Q: The target is the periplasmic heavy metal sensor from Mesonia, with this sequence: MKSIISLLLIGFLTINIQAQEVLASEVTPQIEQQVENEVKILKNKLALTGKQESLIRLKLKNFGVKEQEIIKSSLQPEEKKKAVMALKQNEVLEMRNILTDAQYNQYVSMMLEKK

The starting minibinder is: DDELIERLYEFAISLLEEAGGGLSEESEEAFDEAFDVLLERAERDDPQARYYISRIYLIEFLLSA

The predicted pose of the binder on its target:
Amino acid sequence: MKSIISLLLIGFLTINIQAQEVLASEVTPQIEQQVENEVKILKNKLALTGKQESLIRLKLKNFGVKEQEIIKSSLQPEEKKKAVMALKQNEVLEMRNILTDAQYNQYVSMMLEKK
Amino acid sequence: DDELIERLYEFAISLLEEAGGGLSEESEEAFDEAFDVLLERAERDDPQARYYISRIYLIEFLLSA
């Protein structure tokens, strides 16, 4: 019992995230435009189906909102780095679930090529 | 100013690619400095800096996988 409460306080002030989640639950025009641009590129390059396109759009919007909440939070920089890393890992895993193997390999190549 | 964050981003990415499995102490310090500049700009709603931060973590994960 005591360890669970300490983990919630140490790992992430969930109260701050919930408050920022309410404020950032609305997709900003900036997030919307960035998501639309990314979805258009992915649709073209990966030949997404309508179902895949809709799922990916929803996922990217949710990621964008959560990332903004982390960046704007009162967390220390090291905690922001860890939280955004975990979000990105989850995003990639969800892309793998939505895409076929061939599409996923192309997705990875595209992401690494722009570096 | 936009050129600066682009160069910092490219520098940070080059460090990740060279590291393979981990950054040296010198590379880690340089990476942290570049990242902190990008983070400060993203906190001020710079859309390019936010994009670069997202890209850095995506690439770091894909290289480690």

A: Every structure and binding effect described here, however plausible, is computed rather than measured.

Q: What happens with Asp36→Ser and Glu43→Phe in the binder's second helix?

A: The pair is expected to reduce affinity. Asp36 only grazes the target's Lys81, but Glu43 lies against target Ile71, hydrogen-bonds to the backbone of Lys72 and forms a salt bridge with Lys80. The variant has no reliable pose, though removing acids from beside these lysines is a plausible cause. The starting design remains the template.

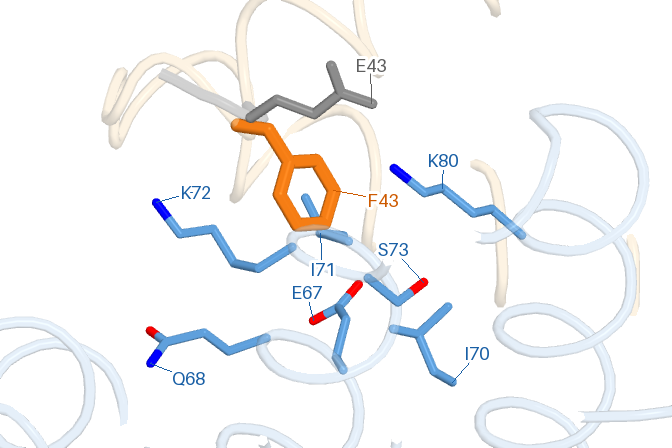
Glu43→Phe, laid onto the template's pose near target Ile71, Lys72 and Lys80, with the old side chain gray, the new one orange and target residues blue. Dashes in these pictures mark polar contacts in a single prediction; some don't hold up in repeat predictions, and the text doesn't count them.

Q: And Glu43→Val with Arg50→Val, in the third helix?

A: Affinity is expected to fall, so the template stays. Arg50 reaches across the target's Ile31, Gln68 and Ile71 and hydrogen-bonds to the backbone of Gly64. Valine is short and uncharged, so it probably replaces neither that reach nor Glu43's salt bridge, but the model cannot place this variant with confidence.

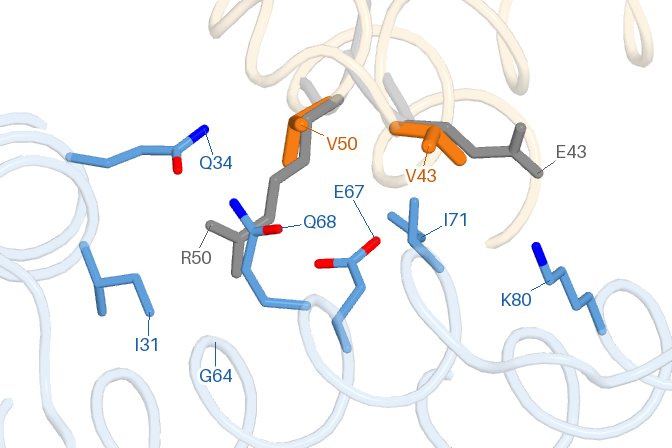
Arg50→Val and Glu43→Val, with target Ile31, Gly64, Gln68, Ile71 and Lys80.

Q: What about Arg50→Phe and Leu58→Met, both in the third helix?

A: These are expected to enhance affinity, and the variant becomes the template. Phe50 gives up the target's Ile31 and Gly64 but rests on Glu67, Gln68 and Ile71. Where Leu58 touches target Met111, the longer Met58 also reaches Glu91 and Val92. The binder's Ser54 gains a hydrogen bond to target Glu67, while its Glu60 leaves target Met85. Better nonpolar packing may explain the gain, though neither mutation can be credited alone.

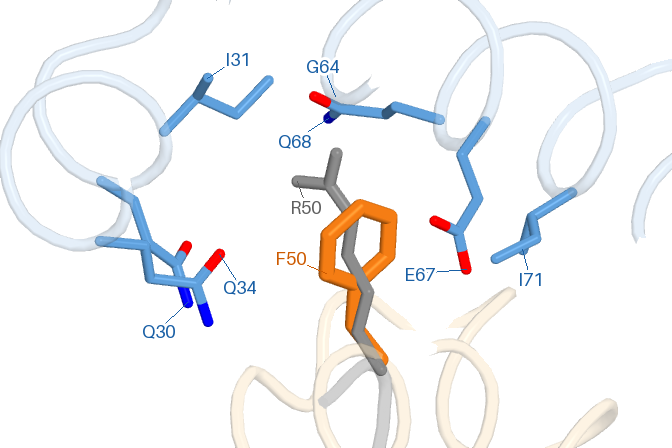
Arg50→Phe, with target Ile31, Gly64, Glu67, Gln68 and Ile71.

Q: How do Asp45→Gln, in a loop, and Phe61→Ser, in the third helix, fare?

A: Lower affinity is expected, and neither is kept. Gln45 still touches the target's Lys72 but lacks the charge for Asp45's salt bridge. Phe61 covers target Gln89 and Val92, whereas the small serine meets only Gln89. The binder's Tyr57, Met58 and Leu62 also lose some packing, suggesting a wider loosening.

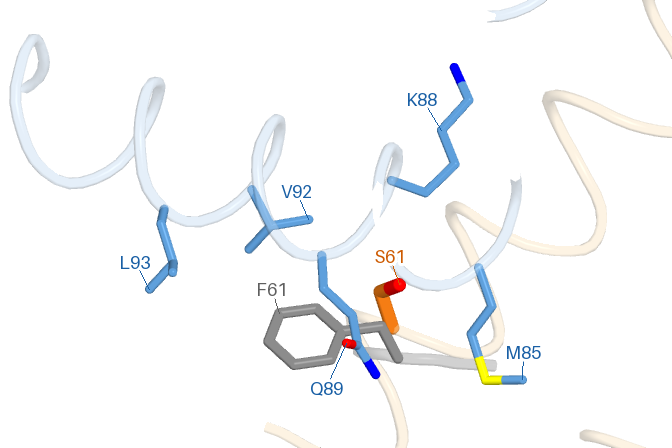
Phe61→Ser, with target Met85, Lys88, Gln89 and Val92.

Q: What do Ser54→Leu and Met58→Gly do?

A: They are expected to reduce affinity sharply, leaving the template as it is. Ser54 hydrogen-bonds to the target's Glu67 and Lys88, which a leucine side chain cannot do. Glycine has no side chain to put against target Glu91, Val92 and Met111, and it tends to destabilize helices. With no dependable pose, these explanations are inferences.

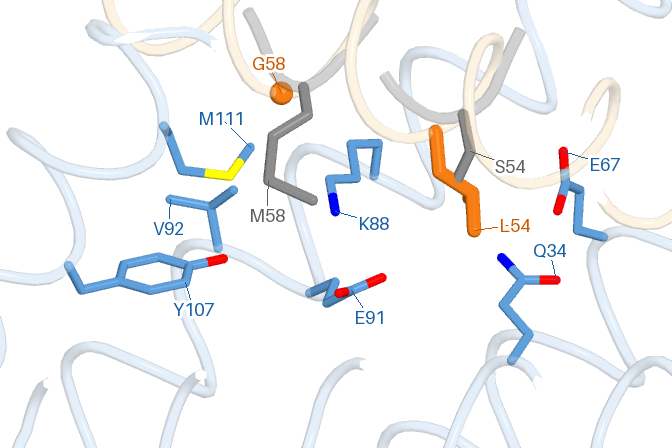
Ser54→Leu and Met58→Gly, with target Glu67, Lys88, Glu91, Val92 and Met111.

Q: Suppose Leu39→Met, in the second helix, comes with Phe61→Arg?

A: A large drop in affinity is expected, so both are discarded. Leu39 nestles against the target's Ile71, Pro77 and Lys80. Methionine preserves its nonpolar character, while arginine brings a charge to the spot where Phe61 covers target Val92. That makes arginine the likelier culprit, but no trustworthy pose emerges to check.

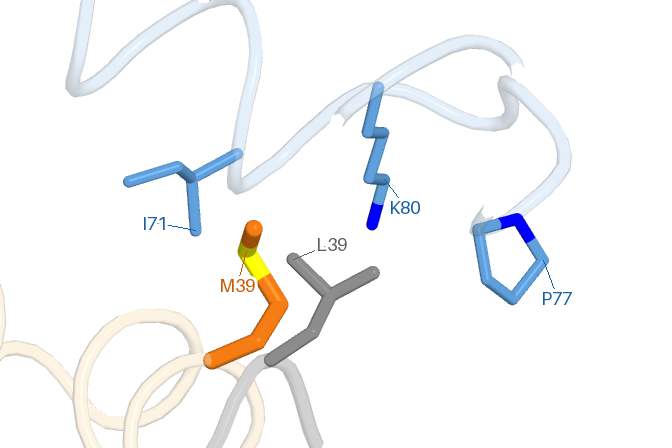
Leu39→Met, with target Ile71, Pro77 and Lys80.

Q: And Ser54→Thr with Arg55→Lys?

A: Conservative as they are, these are expected to reduce affinity greatly, and the template holds. Arg55 hydrogen-bonds to the backbone of the target's Met111 and Glu113, and lysine keeps the charge without the forked hydrogen-bonding tip. Threonine's extra methyl might disturb Ser54's bonds to target Glu67 and Lys88. The variant's placement is too uncertain to tell.

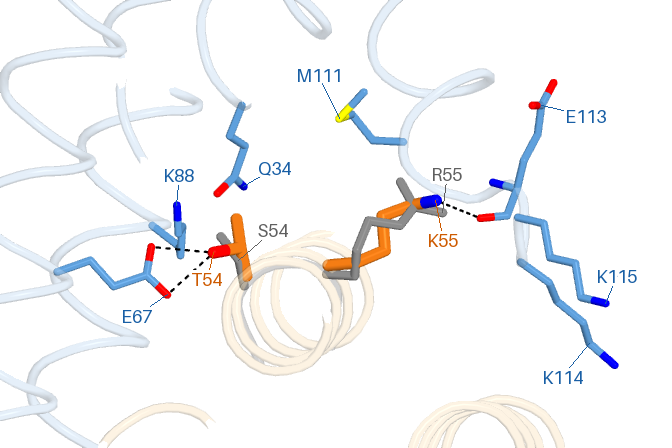
Ser54→Thr and Arg55→Lys, with target Glu67, Lys88, Met111 and Glu113.

Q: What comes of Ile53→Val and Met58→Pro?

A: Affinity is expected to stay about the same, so the template is retained. Val53, like Ile53, just brushes the target's Glu67, Ile71 and Val84. Pro58 trades target Glu91, Val92 and Met111 for Lys88. Contacts shift elsewhere too: the binder's Tyr9 meets target Lys115 and its Phe50 meets Gln34, while its Glu17 loses a salt bridge to target Lys114. Proline usually strains a helix, so these shifts may be compensating.

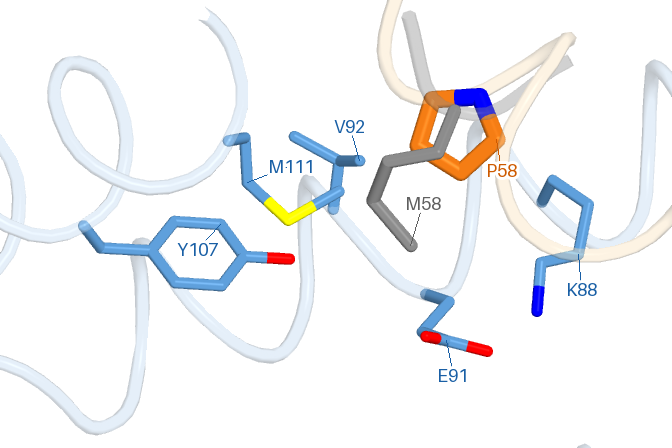
Met58→Pro, with target Lys88, Glu91, Val92 and Met111.

Q: How about Ile13→Val, in the first helix, with Phe61→His?

A: The expected effect is reduced affinity, and neither carries forward. Val13 loses Ile13's faint contact with the target's Lys114. His61 still sits on target Gln89 and Val92, but its smaller, more polar ring may suit them less. Farther off, the binder's Asp32 and Phe35 lose target Lys81, and its Ala42 loses Ile71.

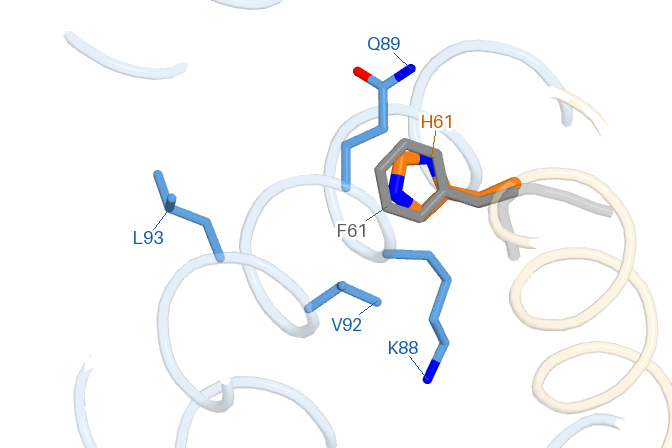
Phe61→His, with target Lys88, Gln89, Val92 and Leu93.

Q: What follows from Ala19→Ser, in the first helix, and Ala65→Gln, at the C-terminus?

A: This variant is expected to enhance affinity and takes over as the template. Residue 19 makes no lasting target contact in either form. Ala65 makes none either, but the longer, polar Gln65 hydrogen-bonds to the target's Tyr104. That bond is the likeliest source of the gain, which comes despite the binder's Glu17 losing its salt bridge to target Lys114.

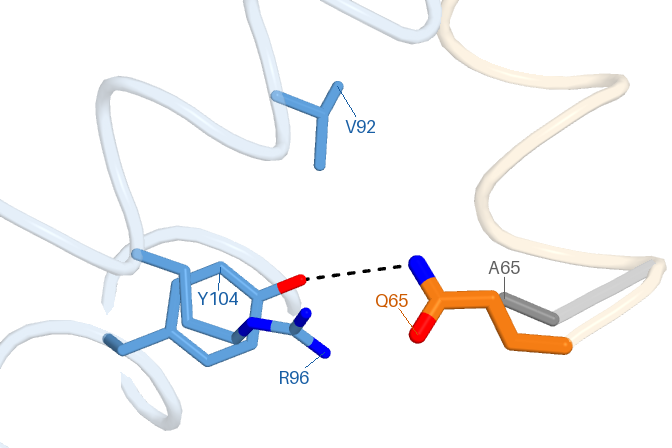
Ala65→Gln, with target Val92, Arg96 and Tyr104.

Q: What about Arg55→Phe and Phe61→Trp?

A: Affinity is expected to drop steeply, so the template stands. A phenylalanine side chain cannot supply Arg55's hydrogen bond to the backbone of target Met111, and tryptophan may be too bulky for Phe61's place on target Gln89 and Val92. The model finds no convincing arrangement.

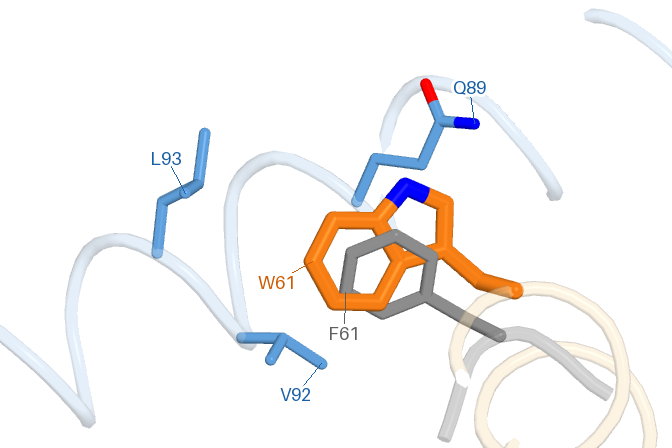
Phe61→Trp, with target Gln89, Val92 and Leu93.

Q: And Phe50→Pro with Gln65→Ala?

A: Together they are expected to reduce affinity markedly, and both are dropped. Pro50 keeps the target's Ile71 but loses Glu67 and Gln68, and Ala65 cannot bond to target Tyr104. The binder's Ser54 also loses a backbone hydrogen bond involving target Glu67. Both mutations remove contacts, so both may contribute.

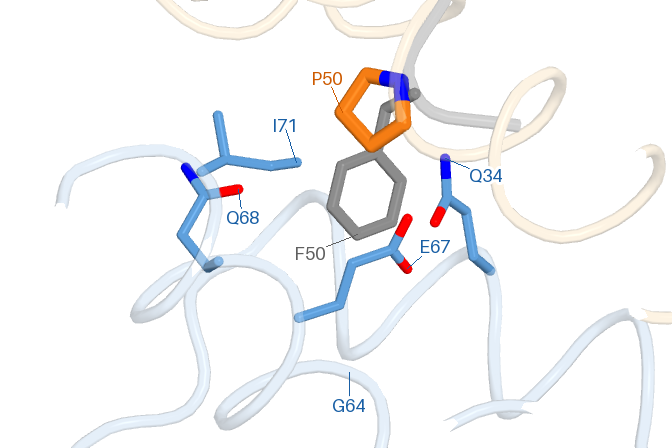
Phe50→Pro, with target Glu67, Gln68 and Ile71.

Q: How does the binder take Arg55→Ile and Ile59→Val?

A: Much lower affinity is expected, and the template is unchanged. Ile59 only skims the target's Met111 and Leu112, so shortening it seems minor next to losing Arg55's hydrogen bond to target Met111. No pose is secure enough to confirm that.

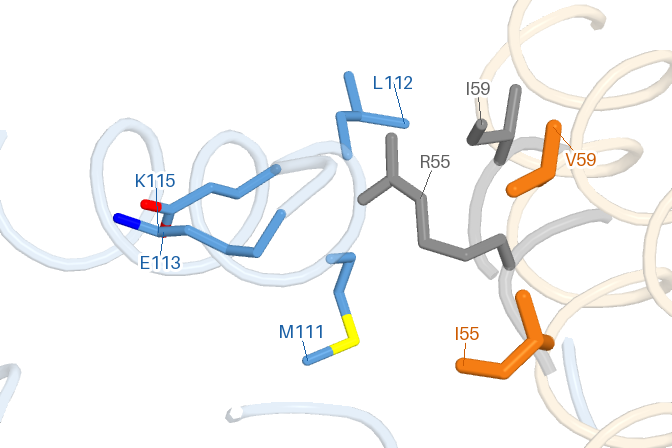
Arg55→Ile and Ile59→Val, with target Met111, Leu112 and Glu113.

Q: What if Ala42→Val, in the second helix, accompanies Arg55→Tyr?

A: That is expected to reduce affinity heavily, so neither is adopted. Ala42 sits against the target's Ile71, where valine could be crowded. Tyrosine can donate a hydrogen bond, but probably not with the geometry Arg55 offers the backbone of target Met111. The binding mode is unresolved.

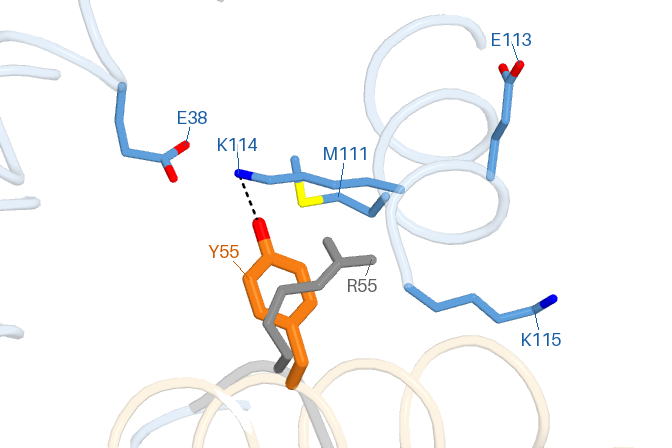
Arg55→Tyr, with target Met111, Glu113, Lys114 and Lys115.

Q: What does Glu17→Asp do alone, in the first helix?

A: No real change in affinity is expected, and the template keeps Glu17. It now only glances off the target's Leu112, and the shorter aspartate has no stable contact, so little seems to depend on it.

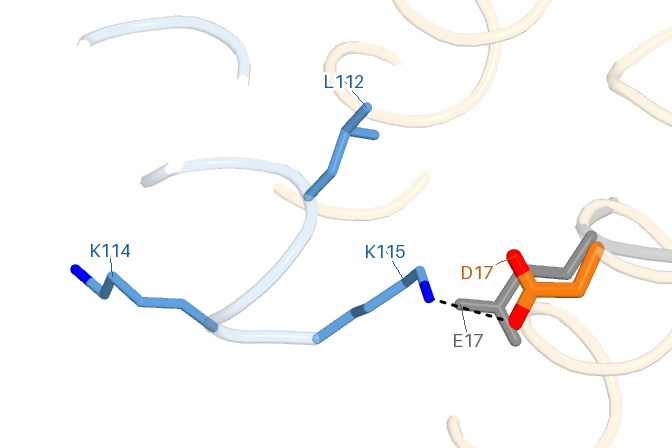
Glu17→Asp, with target Leu112, Lys114 and Lys115.

Q: And Phe35→Val, in the second helix?

A: This is expected to enhance affinity greatly, giving a new template. Both side chains lie against the target's Lys81. The binder's Met58 gains contact with target Lys88, and its Ser54 loses a backbone hydrogen bond involving target Glu67. A smaller residue may let the helices settle better, but the contacts do not account for so large an effect.

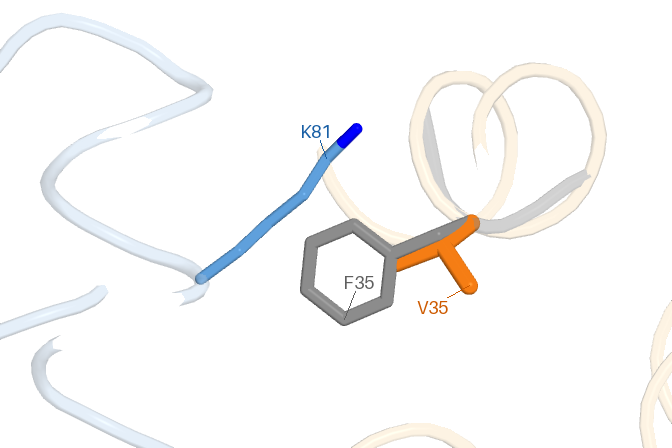
Phe35→Val, with target Lys81.

Q: Which design comes out best overall?

A: That last template, which carries Ala19→Ser, Phe35→Val, Arg50→Phe, Leu58→Met and Ala65→Gln. It has a confidently modelled interface and is expected to bind far more strongly than the start. Its sequence is: DDELIERLYEFAISLLEESGGGLSEESEEAFDEAVDVLLERAERDDPQAFYYISRIYMIEFLLSQ

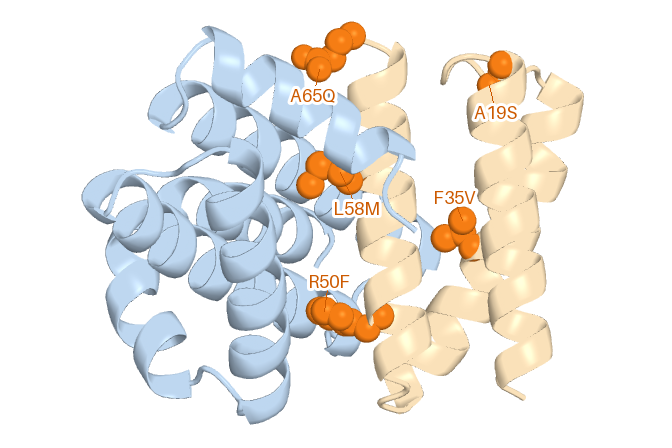
The final complex, target pale blue and binder pale orange, with side chains that differ from the start as orange spheres.

Q: What does this target want from a binder?

A: The predictions favor nonpolar packing flanked by acids and hydrogen bonds. In the binder's second helix and the following loop, Asp32 and Asp36 pair with target Lys81, Glu43 with Lys80, and Asp45 with Lys72. Binder Leu39 and Ala42 cover target Ile71, and valine is preferred to phenylalanine at binder position 35, the only gain traced to a single mutation.

In the third helix, the predictions favor aromatic rings: Phe50 on target Glu67, Gln68 and Ile71, Tyr57 on target Val84 and Met85, and Phe61 on target Gln89 and Val92. The binder's Met58, Leu62 and Leu63 extend this packing over target Val92, Val108, Met111 and Leu112. Its polar anchors are a small Ser54 between target Glu67 and Lys88, Arg55 on the backbone of target Met111, and Gln65 reaching target Tyr104.

Above all, the predictions argue against replacing the binder's Arg55, Ser54, Phe61 or Glu43, or putting valine or proline at its position 50. Every such variant is expected to lose affinity, although each carries a second mutation that could share the blame.